# Nanobody recognition of TusB

The target is the sulfurtransferase complex subunit TusB from Rheinheimera.

Target sequence: MQNIHFPLLLVYAGSDELLALPDLSALLQFLAQPQLLVYGADTLIDSAGLQWNLDAEHRLSETGRIWSLHELTLLVQRHFFAQDQCCASKIAAADIPALISLVQQDAEANA

Starting nanobody, numbered sequentially along the chain: QVQLVESGGGLVQSGDSLRLSCTASGRITSFRYIGWYRQAPGKRRELVADIFSNGRTNYADSVKGRFTISRDNTKDTVYLQMNSLKPEDTAVYYCNAYRQHYKKNYWGKGTQVTVSS

Structure prediction before any mutation:
Amino acid sequence: MQNIHFPLLLVYAGSDELLALPDLSALLQFLAQPQLLVYGADTLIDSAGLQWNLDAEHRLSETGRIWSLHELTLLVQRHFFAQDQCCASKIAAADIPALISLVQQDAEANA
Amino acid sequence: QVQLVESGGGLVQSGDSLRLSCTASGRITSFRYIGWYRQAPGKRRELVADIFSNGRTNYADSVKGRFTISRDNTKDTVYLQMNSLKPEDTAVYYCNAYRQHYKKNYWGKGTQVTVSS
Repeated sequence: MQNIHFPLLLVYAGSDELLALPDLSALLQFLAQPQLLVYGADTLIDSAGLQWNLDAEHRLSETGRIWSLHELTLLVQRHFFAQDQCCASKIAAADIPALISLVQQDAEANA
Repeated sequence: QVQLVESGGGLVQSGDSLRLSCTASGRITSFRYIGWYRQAPGKRRELVADIFSNGRTNYADSVKGRFTISRDNTKDTVYLQMNSLKPEDTAVYYCNAYRQHYKKNYWGKGTQVTVSS
């Protein structure tokens, strides 16, 4: 098993949409979806800030890119701004796991 | 709340062209895909075309080669260029968008396209 740190943020190519994946079960459920919904989801950022690529065979590999809390905060703010959420610029958290949990909580509260 | 506003519908003759527009109240970069469905009287709503965040497009077989979907992120607008229109294309055209983050579909109110022979 790769040493990936949950929760994860999944990033779609060309999109400001982020998907929070809290654990391995959530990742596997995402990957089990029709290819149309999985296609373009080739980047994951883990709770240690490590960036991972996801290939067509669902294999994970580290890219070597490491994200800071600040960089991820900007990414999450862009996600909420694109959804016409007020006060997106005030969104912050104490660490990366807490930041990803904000994305998850928003999804659950507004589903 | 997401609002999707269609425009560009109307009455045209067979062989004519129309361009439909769908403008979103938020950023279209917030959607996994955005596109067009249509519904003729007495028929099920059917996919016409959609465009994904990465630029990939899908078309119904009945419109391939005649219709083109495109997007302009700076205007938060998706276009459907409809060429070589046929009476069979007569329908209400609905803008549809999907946010995978919320697992929600959003729909516009529709715009009527009528193609006379």

All structures and binding outcomes here are computed predictions, and none has been measured in an experiment.

## CDR1 and the target surface around Asp16

The first round puts glutamine in place of the binder's Arg27, aspartate in place of Ser30 and arginine in place of Ser53. Predicted binding goes down. Arg27 and Ser30 had rested on the target's Ala82, but the pose shifts and both replacements turn toward its Asp16, which the binder's Thr29 releases. Arg53 trades a hydrogen bond to the target's Ala13 backbone for a salt bridge with Glu17. Asp30 also makes new hydrogen bonds, yet its negative charge near Asp16 may offset them. The starting sequence remains the working design.

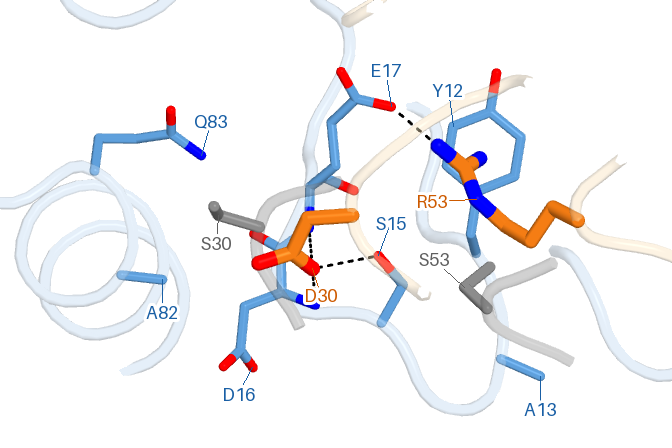
Aspartate at binder position 30 and arginine at 53 near target Ser15, Asp16 and Glu17, with old side chains gray, new ones orange and target residues blue. Dashes in these pictures mark polar contacts in a single prediction; some don't hold up in repeat predictions, and the text doesn't count them.

Next come lysine in place of the binder's Ser30, tyrosine in place of Phe31 and glutamine in place of Arg32. Swapped into the working design, they sharply impair predicted binding, and no reliable pose emerges. Ser30 had touched the target's Ala82, Phe31 had grazed Ser15 and Glu17, and Arg32 had reached Tyr12 and the Tyr39 backbone. Lysine may be too long for serine's site, but the three effects cannot be separated.

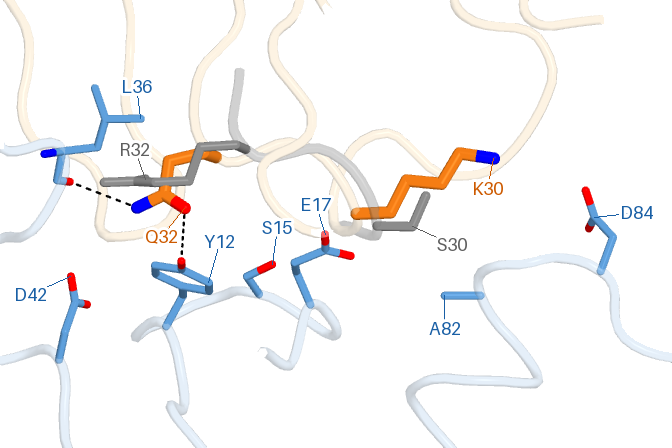
Lysine at binder position 30 and glutamine at 32, with target Tyr12, Glu17 and Ala82.

## CDR3 and the target surface around Glu17

With asparagine in place of the binder's Arg32, leucine in place of Gln100 and serine in place of His101, the prediction is a gain in binding. Asn32 leaves the target's Tyr12, keeps the hydrogen bond to the Tyr39 backbone and bonds to Glu17 through its own backbone. Leu100 packs against Tyr12 where glutamine had hydrogen-bonded, plausibly a good match of hydrocarbon to aromatic ring. Ser101 gives up histidine's broad contacts, including those with target His79 and Asp106, and hydrogen-bonds to Glu17 and Qln83's amide group. All three mutations enter the working design.

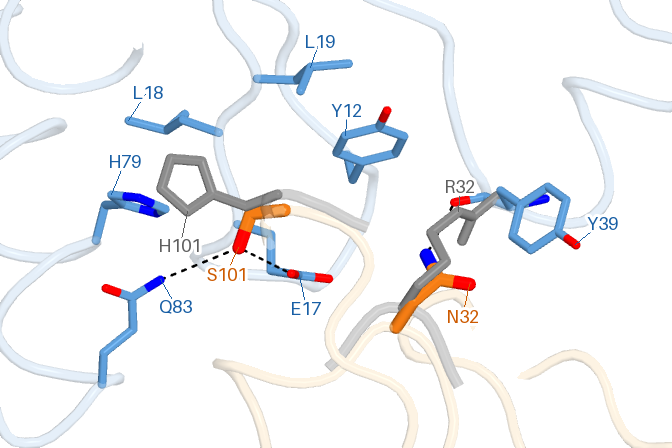
Serine at binder position 101 and asparagine at 32, with target Glu17, Tyr39 and Gln83.

When asparagine in place of the binder's Thr29, glutamate in place of Tyr98 and proline in place of Ser101 are applied, binding should weaken greatly. The complex cannot be placed with confidence. Thr29 had held the target's Asp16, while Tyr98 had no stable partner. Proline has neither a backbone NH nor a hydroxyl, so it could disrupt the bonding to the target's Glu17, though it is not tested alone.

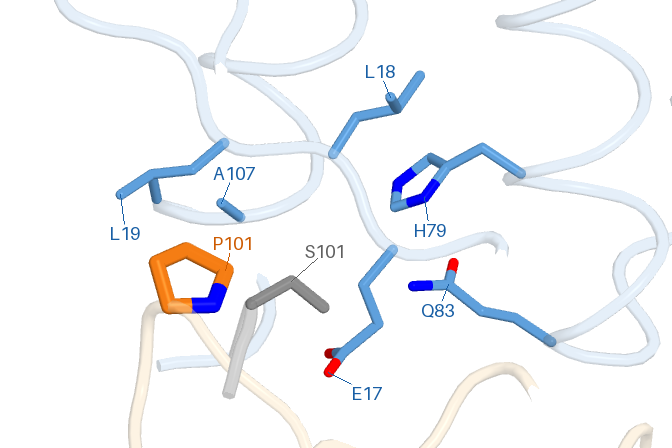
Proline at binder position 101, laid onto the earlier design's pose near target Glu17 and Gln83.

If the binder takes serine in place of Tyr98, leucine in place of Ser101 and tryptophan in place of Tyr102, binding is expected to become much weaker. Again there is no dependable pose. Leucine cannot supply serine's side-chain hydrogen bonds. Tryptophan is bulkier and lacks the hydroxyl of Tyr102, which had bonded to the target's Gln83, Gln85 and Asp106. Either change could contribute, and the working design stands.

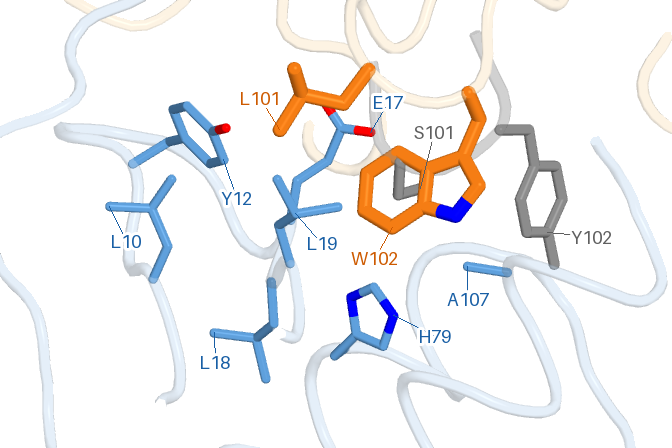
Tryptophan at binder position 102 and leucine at 101, laid onto the earlier design's pose near target Glu17, His79 and Ala107.

## CDR1 and CDR2, from Ala82 to Tyr39

Glutamate in place of the binder's Ser30, on its own, badly hurts predicted binding. Serine had sat against the target's Ala82 and Gln83, and the variant finds no trustworthy pose. A longer side chain probably fits poorly here, and the target's acidic residues nearby may add repulsion.

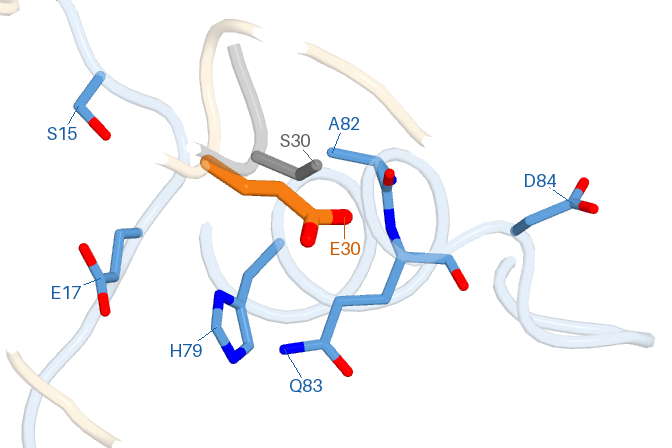
Glutamate at binder position 30, with target Glu17, Ala82, Gln83 and Asp84.

With valine in place of the binder's Tyr33, predicted binding goes up. The tyrosine had made no lasting contact, whereas valine packs against the target's Tyr39. Its compact, nonpolar side chain may allow a closer approach to that ring. Val33 joins the working design.

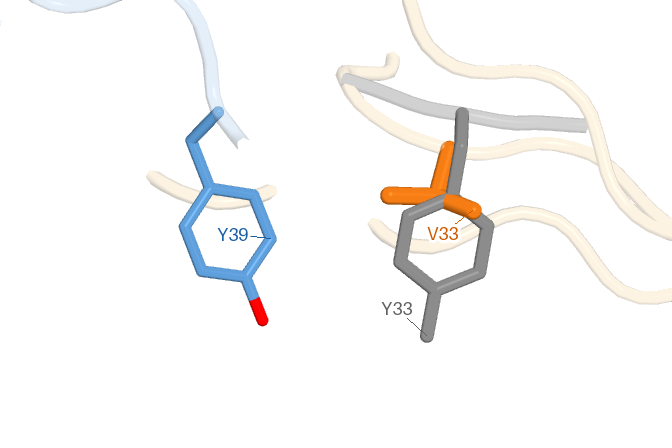
Valine at binder position 33, with target Tyr39.

Swapped into the working design, arginine in place of Asn32 impairs predicted binding. It packs on the target's Tyr12, hydrogen-bonds to the Leu36 backbone and forms a salt bridge with Asp42. However, asparagine's links to Glu17 and Tyr39 disappear, as do the binder's Val33 contact with Tyr39 and its Arg27 backbone bond to Ala82. The long side chain seems to reach new partners at the expense of the surrounding fit, and Asn32 stays.

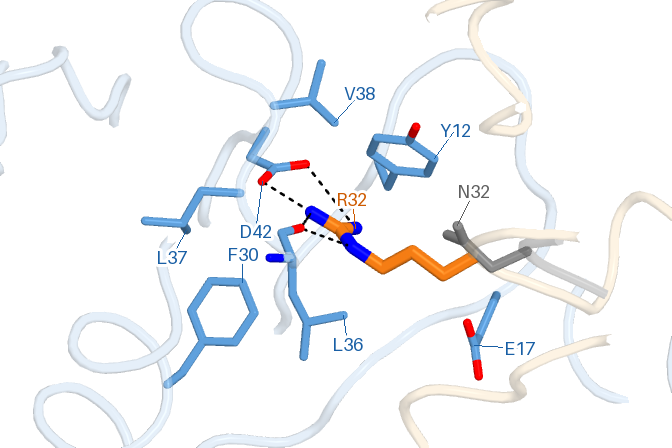
Arginine at binder position 32, with target Tyr12, Leu36 and Asp42.

For serine in place of the binder's Asn32, threonine in place of Asn54 and histidine in place of Arg56, the computed verdict on binding is a gain. Ser32 keeps the backbone bond to the target's Glu17 and packs on Tyr12 instead of Tyr39. Thr54 only brushes target Gly40, where asparagine had packed, and His56 lies on Leu36 where arginine had met Val38. The binder's Phe52 settles on Leu36 and Leu37, and its Tyr98 on Leu37, although Val33 loses Tyr39. Rings covering these exposed leucines may account for the improvement. All three mutations are carried forward.

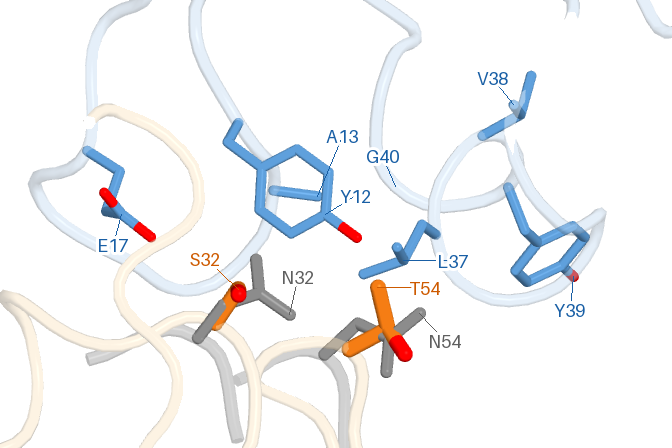
Serine at binder position 32 and threonine at 54, with target Tyr12, Ala13, Glu17 and Gly40.

## The Leu36 patch and Glu17

When tyrosine in place of the binder's Phe52, arginine in place of His56 and histidine in place of Ser101 are applied, binding should weaken. Tyr52 covers the same target leucines as phenylalanine, while Arg56 leaves Leu36 for Tyr39. His101 keeps the bonds to Glu17 and adds contacts with target His79 and Gln83. The contacts do not clearly explain the loss, and the working design is unchanged.

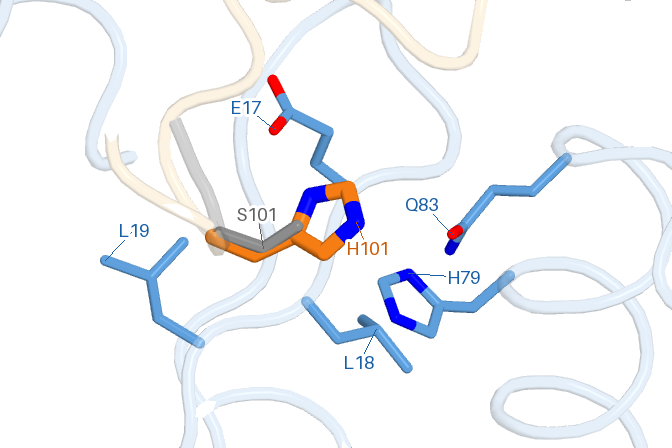
Histidine at binder position 101, with target Glu17, His79 and Gln83.

If arginine in place of the binder's Ser32, arginine in place of His56 and histidine in place of Ser101 are introduced, predicted binding falls steeply. Arg32 again exchanges the bond to the target's Glu17 for the Asp42 salt bridge. Arg56 stops packing on Leu36 and bonds to nearby target backbone, and His101 reaches as far as Val103 and Asp106. Meanwhile the binder's Arg27 loses its bond to Ala82, and its Phe52 leaves Leu37. The larger residues appear to unsettle the neighboring contacts.

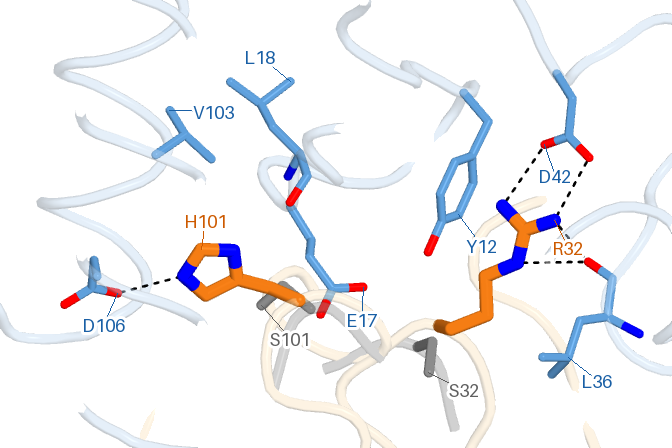
Histidine at binder position 101 and arginine at 32, with target Glu17, Asp42 and Asp106.

Alanine in place of the binder's Ser101 hurts predicted binding. The backbone bond to the target's Glu17 survives, but the side-chain bond is gone. Since alanine is serine without its hydroxyl, the result suggests that this group matters and that small size alone is insufficient. Ser101 is retained.

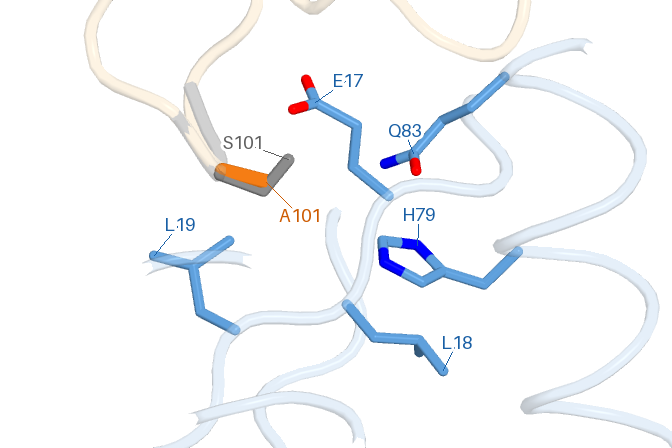
Alanine at binder position 101, with target Glu17 and Leu18.

## Ala82, Gln83 and the loop at Ala13

With tyrosine in place of the binder's Ser30, predicted binding goes far down. The ring still touches the target's Ala82 but loses serine's contact with Gln83. The binder's Arg27 comes away from Ala82 altogether, and its Thr29 no longer packs on Asp16. As with glutamate, the likely trouble is lack of room.

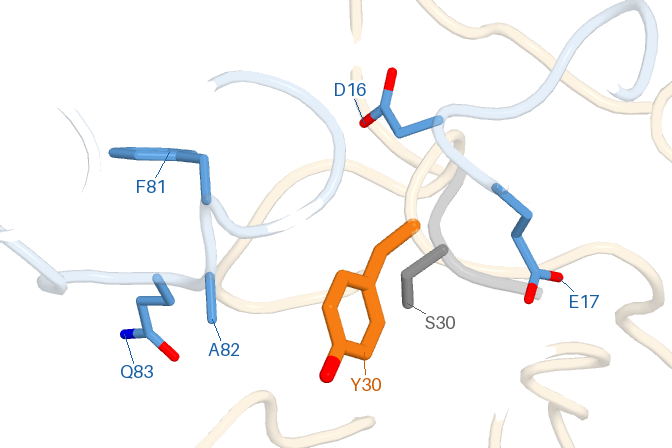
Tyrosine at binder position 30, with target Asp16, Ala82 and Gln83.

Swapped into the working design, alanine in place of Thr29, phenylalanine in place of Tyr98 and glutamate in place of Tyr102 severely impair predicted binding, leaving no credible pose. Alanine lacks the hydroxyl that threonine had offered the target's Asp16. Phenylalanine retains a ring that could meet Leu37. Glutamate removes the ring that had lain on target Ala107 and Asn110 and would bring negative charge near Asp106. No single cause can be assigned.

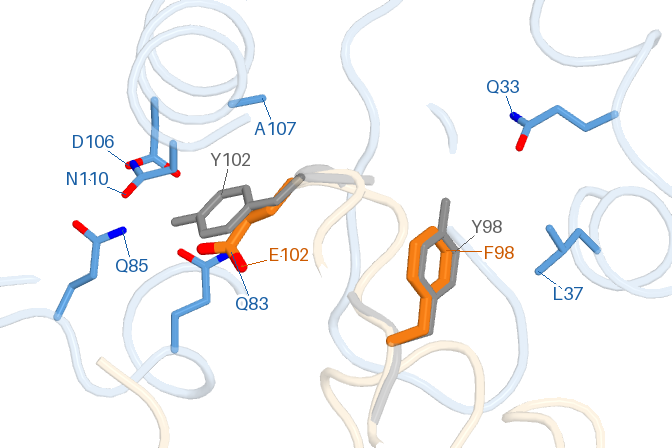
Glutamate at binder position 102 and phenylalanine at 98, laid onto the earlier design's pose near target Leu37, Gln83 and Asp106.

For asparagine in place of the binder's Ser30, threonine in place of Ser32 and asparagine in place of Ser101, the prediction is a large loss of binding. Asn30 keeps serine's partners and Thr32 even adds contacts, but Asn101 lacks the side-chain bond to the target's Glu17. The binder's Arg99, Leu100 and Tyr102 lose their links to target Gln83, Leu19 and Gln85, respectively. Together, these modest enlargements seem to loosen CDR3.

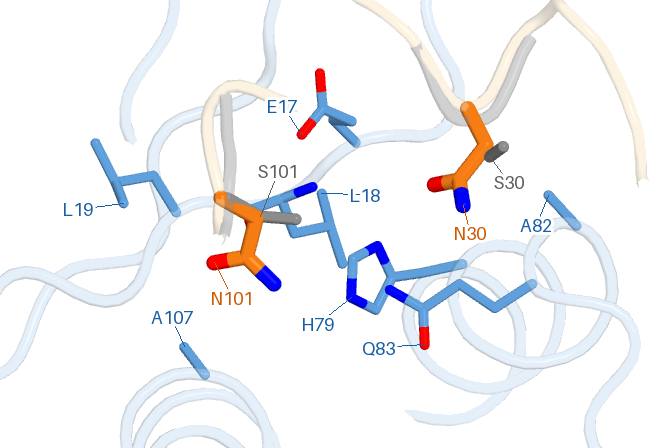
Asparagine at binder positions 101 and 30, with target Glu17, Ala82 and Gln83.

When asparagine is applied in place of the binder's Thr54, binding should weaken. Both residues merely skim the target near Ala13 and Gly40, so direct contacts explain little. Elsewhere, the binder's Phe52, His56 and Leu100 lose target Leu37, Leu36 and Leu19, respectively. Threonine may help indirectly by positioning CDR2, and it stays.

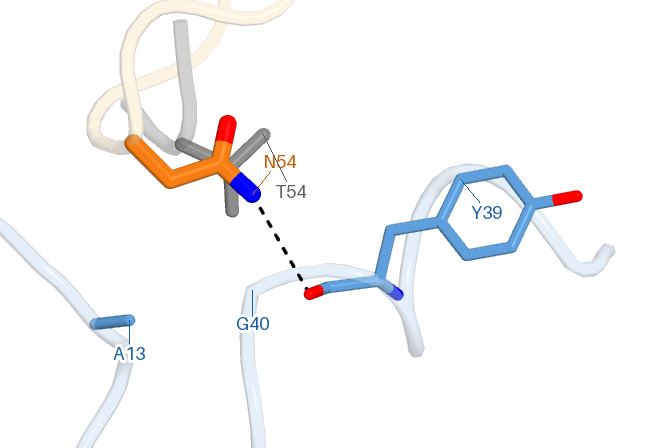
Asparagine at binder position 54, with target Ala13, Tyr39 and Gly40.

## The interface as a whole

The best design carries Ser32, Val33, Thr54, His56, Leu100 and Ser101. It has a confidently modelled interface and is predicted to bind far better than the starting nanobody.

Its sequence: QVQLVESGGGLVQSGDSLRLSCTASGRITSFSVIGWYRQAPGKRRELVADIFSTGHTNYADSVKGRFTISRDNTKDTVYLQMNSLKPEDTAVYYCNAYRLSYKKNYWGKGTQVTVSS

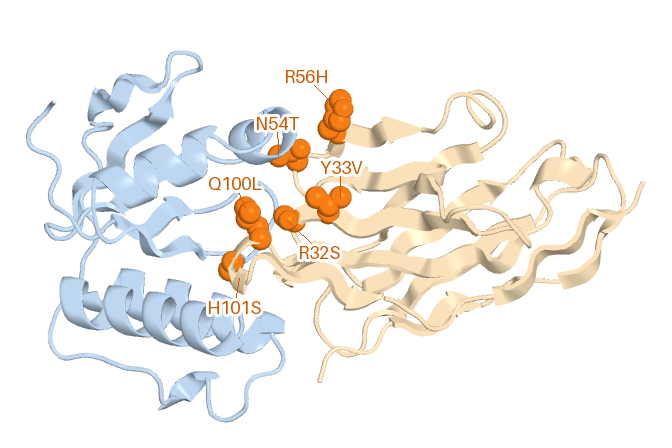
The final complex, with the target pale blue, the binder pale orange and side chains that differ from the start as orange spheres.

The predictions favor small binder residues along the target's Glu17 and Ala82. Serine suits positions 30 and 32, and also 101, where its hydroxyl bonds to Glu17. Valine is preferred to tyrosine at 33 and threonine to asparagine at 54, although neither makes a firm contact in the final model.

Nonpolar packing surrounds this polar center. The binder's Leu100 meets target Tyr12, Leu19 and Phe30, while its Phe52, His56 and Tyr98 rings cover Leu36 and Leu37. The binder's Arg27 holds Ala82, its Thr29 bonds to Asp16, and its Tyr102 both packs and hydrogen-bonds around Gln83 and Asp106. These roles rest on modelled contacts and combined mutations, so their individual weights are uncertain.

The predictions argue against bulk or negative charge at binder position 30, arginine at 32 and loss of the hydroxyl at 101. They also give no reason to prize a new salt bridge or a wider reach when it disturbs the fit of neighboring residues.